# Tuning a minibinder against a putative HxlR family regulator

The starting design is a 74-residue minibinder built around two helices, and it has no well-defined resting place on its target, a putative HxlR family transcriptional regulator from Actinomycetes. Every structure and binding effect here comes from a computer's assessment of the interface, not from measurement.

Target sequence: MTSTDSPSCAAQTPDPNADVVDPTLEADVFARGCNSRAALQNATGRWGALALAALNEGPYRFSALRRRVDGVSERMLSQTLQTLERDGLVHREVLETIPPKVEYSLTELGADVAAKITALIELLESQVPKIVASQASYDARNQLNLSES

Starting binder: PPPLTPEERELDPDDPPEWRRLGLANRIARVERILARIRAEGGDPAFYRLLERRLERLRRLYRREVAAARRRAQ

Co-folded model of the target and the binder:
């Protein structure tokens, strides 16, 4: 038993007598196997965060959403939306079959998550000059360090 | 013809017009909140003006969508 081989979310550290809680419902984002960590990773991943933020603006069809999330491939956006739908954050509805029209929107839970992601984005966007200044300072120090040998 | 702005590229003419208006309204509100934060913190005026130009592009698109909706209602 070592600290580097931390157990899954289920029951490695908790008292077995606390088994009244279904192990799939354990919630600790710092434990590698917990469903809350998996959901966090899906919602804050490169494409998941952007998809949720875009859907926080209103419903989208796939092509419009792909254009809104600049740089995402069709495959990556499709996989991202499936994952978020599986987590219960995104709702997918087929409106028509000829021509096919599919709508993506947030669930109630998805809207709560997307609001937090949107607040983070707004903070970061308001601080761009500070972020850029920090990057420039870091790069200058590291270029100087690399060239001094 | 001139290239589309990022905001223009993201519109889908096949989406319901009310979705386009709702989306633009929410994007406008988000940029307005960012500008308010920058102003409250005494941020760089040049950066503020940069975001104001983005806001004006969004507002122009929103006005176009509203005008189009009024023509359809007539």
């Amino acid at each position: 038993m070592t600290s580097t081989d931390s157990p899954s979310c289920a029951a490695q550290t908790p008292d077995p007598n606390a088994d009244v809680v279904d192990p799939t419902l354990e919630a600790d984002v710092f434990a590698r196997g917990c469903n809350s960590r998996a959901a966090l990773q899906n919602a804050t991943g490169r494409w998941g965060a952007l998809a949720l933020a875009a859907l926080n603006e209103g419903p989208y069809r796939f092509s419009a959403l792909r254009r809104r999330v600049d740089g995402v491939s069709e495959r990556m956006l499709s996989q991202t939306l499936q994952t978020l739908e599986r987590d219960g954050l995104v709702h997918r509805e087929v409106l028509e079959t000829i021509p096919p029209k599919v709508e993506y929107s947030l669930t109630e839970l998805g809207a709560d998550v997307a609001a937090k992601i949107t607040a983070l984005i707004e903070l970061l966007e308001s601080q761009v000059p500070k972020i850029v200044a920090s990057q420039a300072s870091y790069d200058a120090r590291n270029q100087l360090n690399l060239s001094e040998s | 013809p001139p290239p589309l702005t990022p905001e223009e590229r993201e519109l889908d003419p096949d989406d319901p017009p009310e979705w386009r208006r709702l989306g633009l309204a929410n994007r406008i509100a988000r940029v307005e909140r960012i500008l308010a934060r920058i102003r409250a913190e005494g941020g760089d005026p040049a950066f503020y003006r940069l975001l104001e130009r983005r806001l004006e592009r969004l507002r122009r698109l929103y006005r176009r969508e509203v005008a189009a909706a009024r023509r359809r209602a007539q």

Each mutant is built on the current lead, meaning the best design so far, and compared with it.

## 1. Arg30Tyr

Which way does predicted binding move with Arg30Tyr? Downward. The swap replaces a positive charge on the binder's first helix with an aromatic ring. Neither version docks convincingly, so no contact can explain the drop.

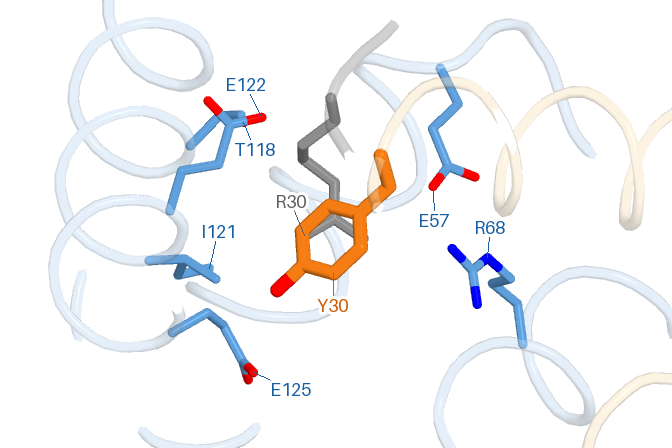
Arg30Tyr near target Glu57, Arg68, Glu122 and Glu125, with the old side chain gray, the new one orange and target residues blue. Only one of the repeated predictions is pictured each time, with dashes for its possible hydrogen bonds; a bond that most other predictions lack is treated as absent in the text.

## 2. Ile34Met

What does Ile34Met do to binding strength? It is predicted to decrease. One turn further along the helix, a branched hydrophobic side chain becomes a flexible one. The binder's placement stays uncertain, and so does the cause.

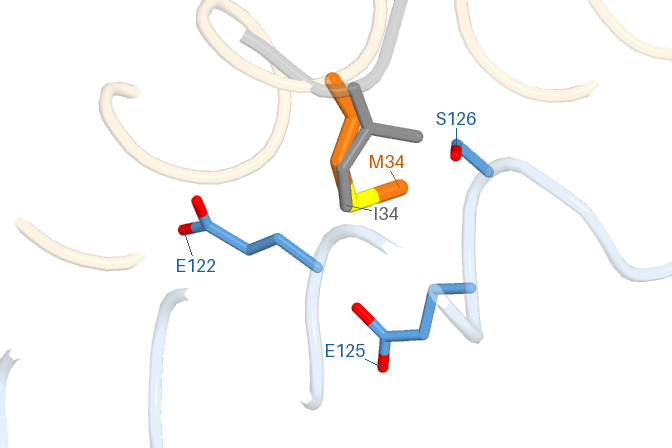
Ile34Met with target Glu122, Glu125 and Ser126.

## 3. Leu22Tyr

Does Leu22Tyr bring stronger binding than the current lead? No, the two are predicted to roughly match. A larger, more polar side chain early in the first helix still leaves the binder unsettled, and Leu22 stays.

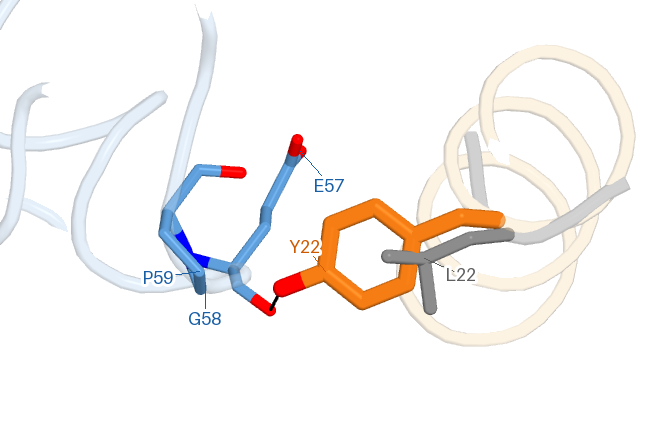
Leu22Tyr near target Glu57, Gly58 and Pro59, with the old binder overlaid on the new pose.

## 4. Arg54Val

If the Arg54Val mutant were built, would it beat the current lead? Probably not; it is predicted to fall short. The second helix loses a charge and gains a residue less suited to helices, but without a reliable complex the reason is unclear.

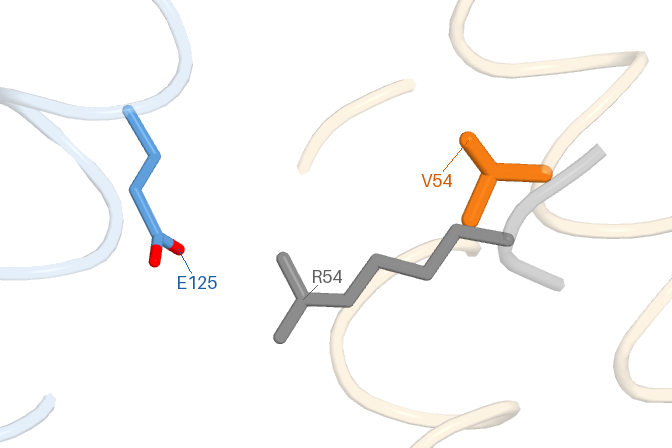
Arg54Val with target Glu125.

## 5. Gly23Lys

Does Gly23Lys make this a better binder? Yes, by a wide predicted margin. Where the first helix had no side chain, Lys23 now lies against target Glu57, Gly58 and Tyr60 and hydrogen bonds to the backbone of Pro59. The binder finally has a defined position.

Lysine plausibly suits this loop because its carbon chain can rest on the surface while its amine reaches a backbone carbonyl. Replacing glycine may also steady the helix. This mutant becomes the current lead.

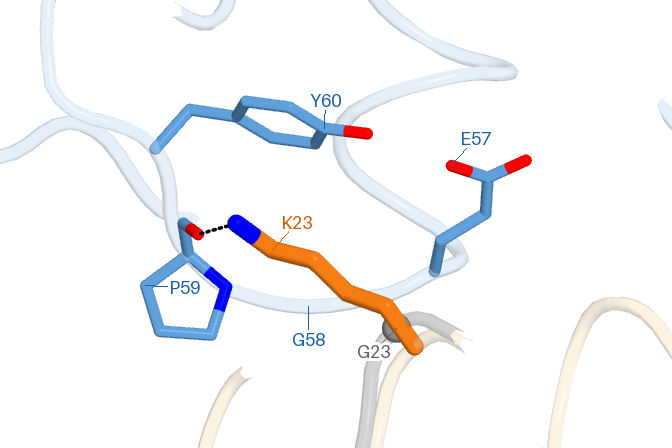
Gly23Lys with target Glu57, Gly58, Pro59 and Tyr60.

## 6. Trp19Asp and Lys23Arg

Is the mutant with Trp19Asp and Lys23Arg an upgrade or a downgrade? A large predicted downgrade. In the first helix, Trp19 covers target Pro59, Tyr60 and Glu103, whereas Asp19 gives up that packing and brings a negative charge near Glu103. Arg23 keeps the lysine's contacts.

Elsewhere, binder Pro16 meets target Arg61, but Asp12 leaves target Ala64, and Arg27 loses its bonds to target Glu57 and Tyr60. Lost packing and charge repulsion are likely contributors, though this mutant cannot separate the two swaps.

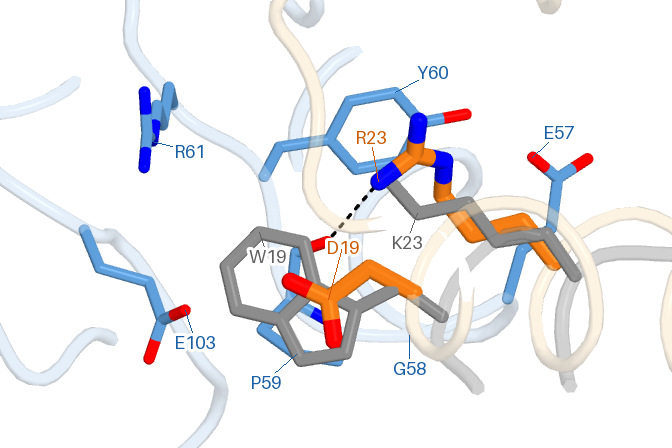
Trp19Asp and Lys23Arg with target Glu57, Pro59, Tyr60 and Glu103.

## 7. Asn26Phe and Arg37Lys

Where does predicted binding go with Asn26Phe and Arg37Lys? Nowhere much; it stays about flat. Both sit in the first helix. Asn26 touches target Glu57 and hydrogen bonds to its backbone, while Phe26 trades that bond for extra packing on Asn56. Lys37 rests on target Leu123 and Ser126, just as the arginine does.

Among other shifts, binder Asp14 gains a salt bridge to target Arg67, and Arg33 loses touch with target Glu122. Gains and losses may cancel, and neither swap is kept.

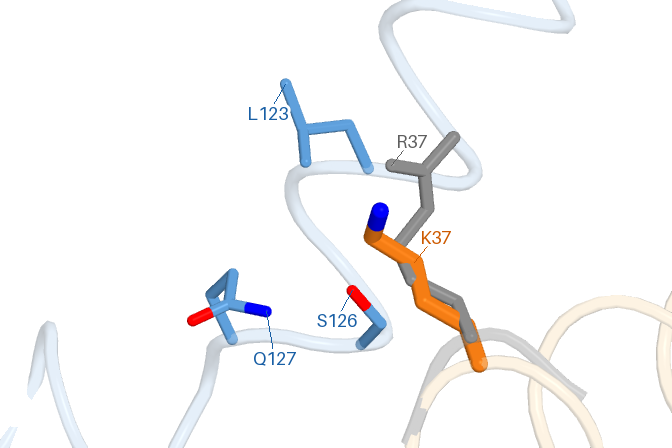
Arg37Lys with target Leu123, Ser126 and Gln127.

## 8. Arg30Tyr with Lys23 in place

How does Arg30Tyr affect binding strength now? It is predicted to be essentially unaffected. Arg30 leans on target Glu122 but sits near the like charge of Arg68. Tyr30 removes that pairing, spreads across Thr118, Glu122 and Glu125, and hydrogen bonds to Glu125.

Binder Arg54, however, now lies near target Arg68. The broader contact brings no clear gain, so the current lead stands.

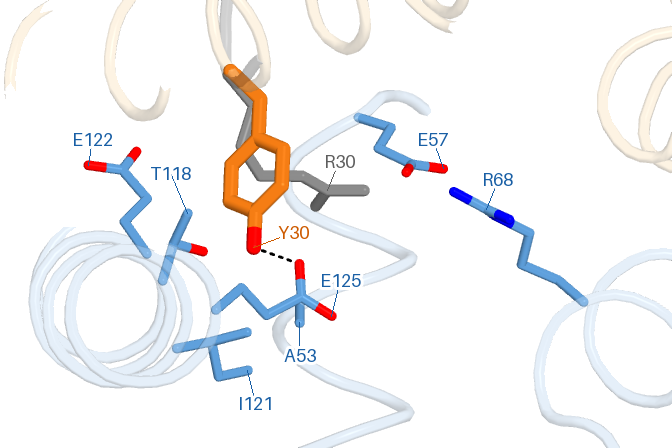
Arg30Tyr with target Arg68, Thr118, Glu122 and Glu125.

## 9. Arg27Asp

Does Arg27Asp give stronger binding than the current lead? No, predicted binding weakens sharply. From the first helix, Arg27 packs and forms a salt bridge with target Glu57 and hydrogen bonds to Tyr60, despite the nearby positive charge of Arg68.

With aspartate, the binder no longer docks reliably. A short acid probably cannot reach the same partners and would be repelled by Glu57.

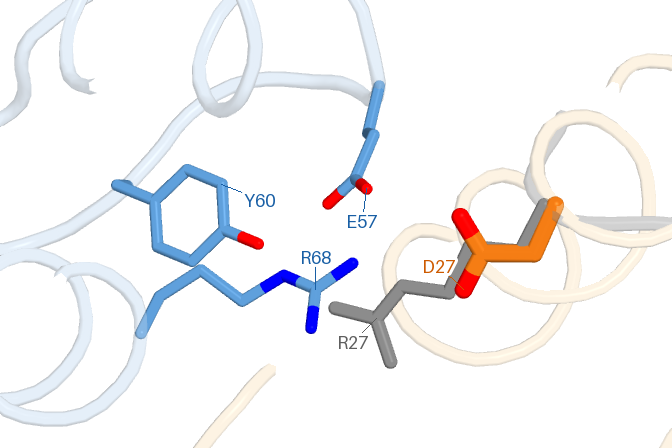
Arg27Asp with target Glu57, Tyr60 and Arg68, the mutant overlaid on the earlier design's pose.

## 10. Lys23Met

Would a Lys23Met mutant, if made, outdo the current lead? Probably not; it is predicted to fall far short. Met23 still lies against target Glu57, Gly58 and Tyr60, but cannot hydrogen bond to the Pro59 backbone. Since the packing survives, the charged, hydrogen-bonding tip seems to supply much of lysine's value.

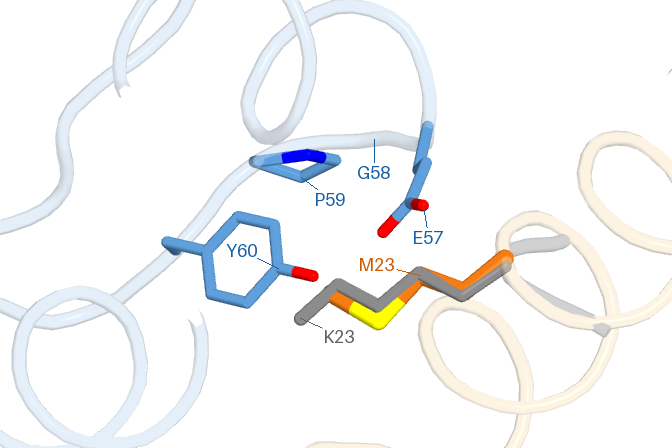
Lys23Met with target Glu57, Gly58, Pro59 and Tyr60.

## 11. Glu8Tyr and Arg30Lys

Do Glu8Tyr and Arg30Lys make a better binder? Yes, according to the prediction. Position 8, in a binder loop, makes no lasting target contact with either side chain. Lys30 keeps the packing on target Glu122, adds a salt bridge to Glu125 and sheds arginine's close approach to Arg68.

Binder Asp14 also pairs with target Arg67, while Arg27 packs against target Arg68 and Arg54 comes near its like charge. Better charge matching is a plausible explanation, but neither swap can be credited alone. Both are carried into the new current lead.

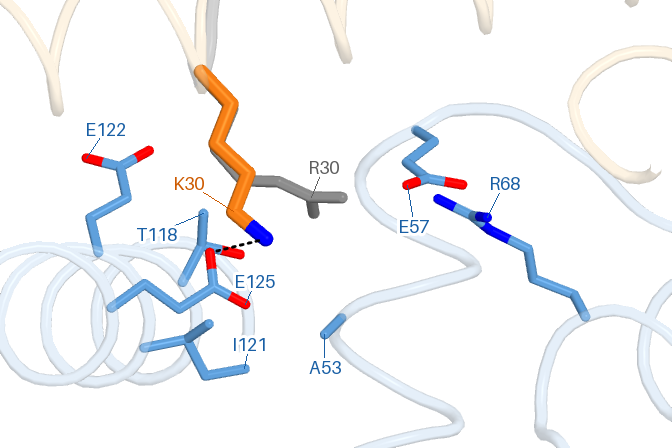
Arg30Lys with target Arg68, Glu122 and Glu125.

## 12. Trp19His and Ile38Arg

For binding, is Trp19His with Ile38Arg a step up or down? A long step down in the prediction. Trp19 spans target Pro59, Tyr60, Arg61 and Glu103, while the smaller histidine reaches only Pro59. Further along the helix, Arg38 keeps isoleucine's contact with target Ser126 and adds a hydrogen bond to its backbone.

The shrunken footprint at position 19 is the more visible suspect, though Arg38 may share the blame.

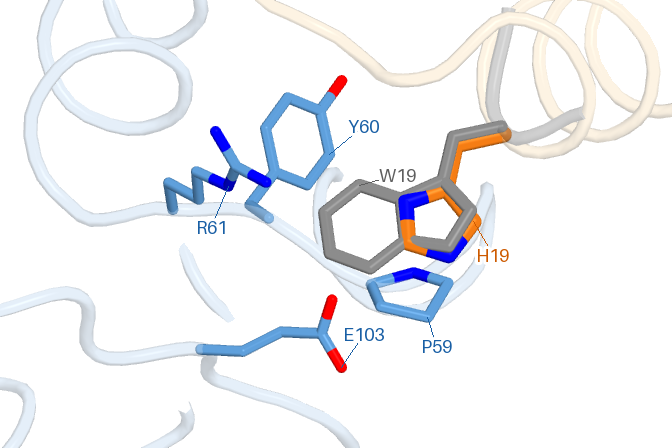
Trp19His with target Pro59, Tyr60, Arg61 and Glu103.

## 13. Asp12Asn and Lys30Ser

In which direction do Asp12Asn and Lys30Ser move predicted binding? Downward. Asp12, in a binder loop, touches target Ala64 and forms a salt bridge with Arg67; Asn12 retains only a hydrogen bond to Arg67. Ser30 hydrogen bonds to target Glu122 but loses lysine's packing there and its salt bridge to Glu125.

Each swap exchanges a charge pair for a neutral bond, and either or both could be costly.

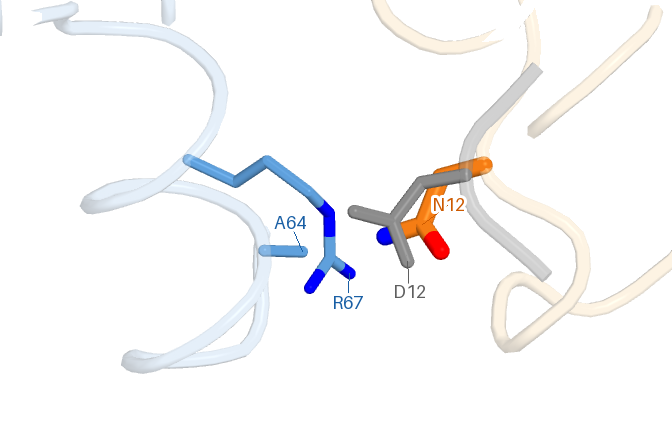
Asp12Asn with target Ala64 and Arg67.

## 14. Lys23Arg

What is the impact of Lys23Arg by itself? Predicted binding strength decreases. Arg23 keeps the hydrogen bond to the target's Pro59 backbone and the packing on Glu57 and Tyr60, but loses Gly58. Binder Asp14 also parts from target Arg67, and Trp19 from target Arg61.

Charge and hydrogen bonding are apparently not enough. The bulkier tip may fit the loop less well and disturb neighboring contacts.

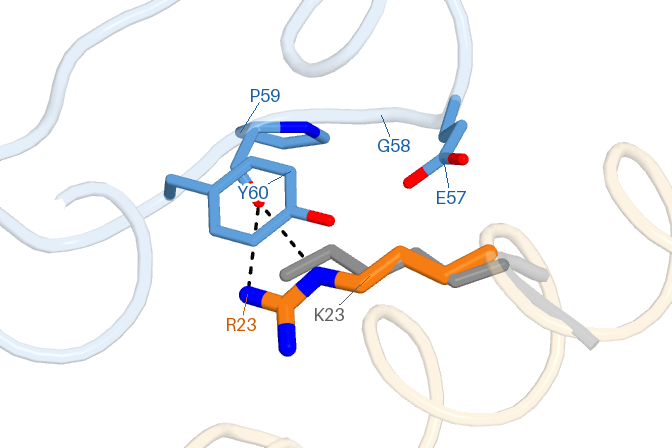
Lys23Arg with target Glu57, Gly58, Pro59 and Tyr60.

## 15. Arg27Gln

Does Arg27Gln strengthen binding over the current lead? No, it is expected to weaken it. Gln27 still touches target Glu57, but the salt bridge, the hydrogen bond to Tyr60 and the packing on Arg68 are gone.

Easing the like-charge pairings of binder Arg27 and Arg54 with target Arg68 does not compensate. Together with the aspartate result, this suggests that position 27 needs reach and positive charge.

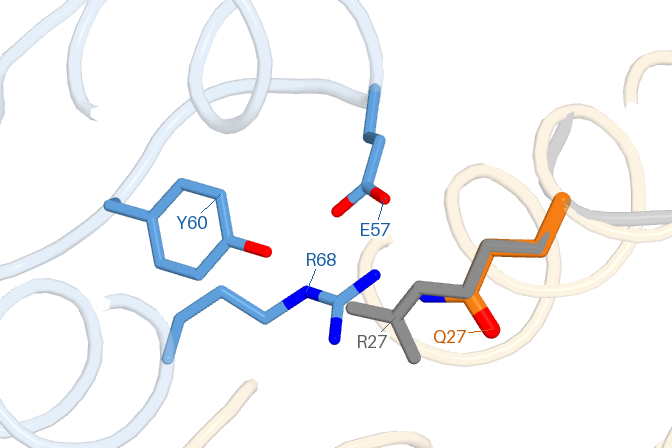
Arg27Gln with target Glu57, Tyr60 and Arg68.

## 16. Lys30Tyr

If built, would the Lys30Tyr mutant beat the current lead? Probably not; they are predicted to be about even. Tyrosine replaces the salt bridge to target Glu125 with a hydrogen bond and extends the packing from Glu122 to Thr118 and Glu125. Wider coverage may offset the lost charge. Lys30 stays.

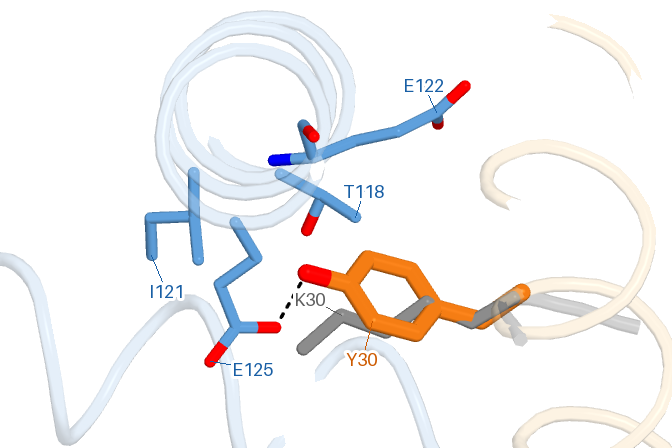
Lys30Tyr with target Thr118, Glu122 and Glu125.

## 17. Ile34Ala

Does Ile34Ala improve the binder? No, the prediction is for a worse one. Ile34 nestles against Glu122, Glu125 and Ser126 on a target helix, whereas alanine makes no steady contact. Binder Arg37 also comes away from target Leu123 and Ser126, and Arg27 from target Arg68.

Isoleucine's bulk probably helps seat the two helices together, since even glutamates offer carbon stems to pack against.

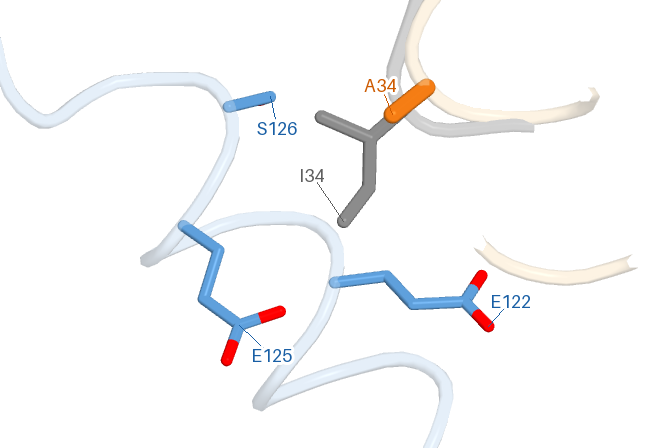
Ile34Ala with target Glu122, Glu125 and Ser126.

## 18. Trp19Ile

Is Trp19Ile an upgrade or a downgrade? A predicted downgrade. Ile19 holds on to target Pro59 but loses Tyr60, Arg61 and Glu103, and binder Asp14 loses its salt bridge to target Arg67. Being hydrophobic does not seem sufficient. Tryptophan's broad ring system probably matters, which also fits the mutants carrying aspartate or histidine here.

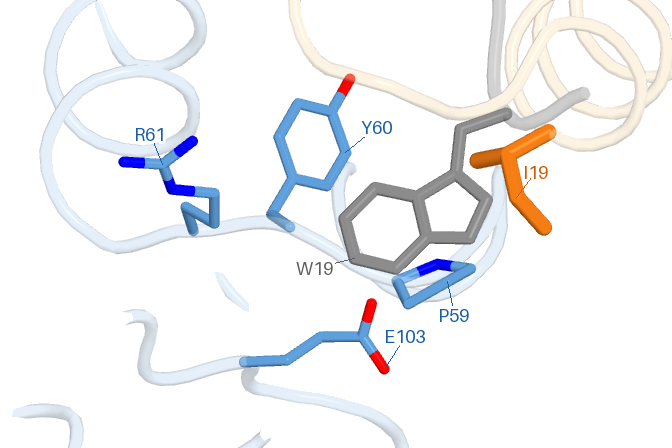
Trp19Ile with target Pro59, Tyr60, Arg61 and Glu103.

## What this target wants

The best design overall is mutant 11, carrying Glu8Tyr, Gly23Lys and Arg30Lys. It docks with confidence and is predicted to bind far better than the starting design.

Final binder: PPPLTPEYRELDPDDPPEWRRLKLANRIAKVERILARIRAEGGDPAFYRLLERRLERLRRLYRREVAAARRRAQ

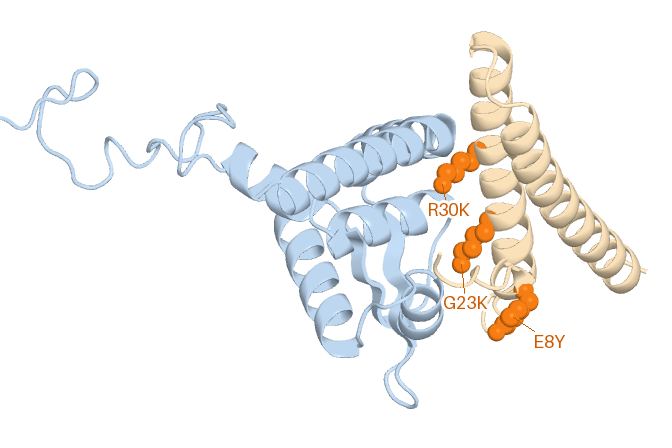
The final complex, with the target pale blue, the binder pale orange and side chains that differ from the start as orange spheres.

Around the target's stretch from Glu57 to Arg61, the predictions favor three binder side chains: a broad tryptophan at 19, a slender lysine at 23 that reaches the Pro59 backbone, and an arginine at 27 that engages Glu57 and Tyr60. Nearby, the binder's Asp12 and Asp14 pair with target Arg67, though neither was tested alone.

Along the target helix bearing Glu122, Glu125 and Ser126, they favor hydrophobic bulk at binder position 34, supplied by isoleucine. Position 30 is more forgiving, with lysine and tyrosine about equal once the binder is docked. Binder Arg33, Arg37, Ile38, Glu41 and Phe47 extend this contact, but their individual worth is unknown.

The predictions argue against shrinking Trp19 or Ile34, replacing Lys23 even with similar side chains, removing the positive charge at 27, and placing acids opposite target Glu57 or Glu103.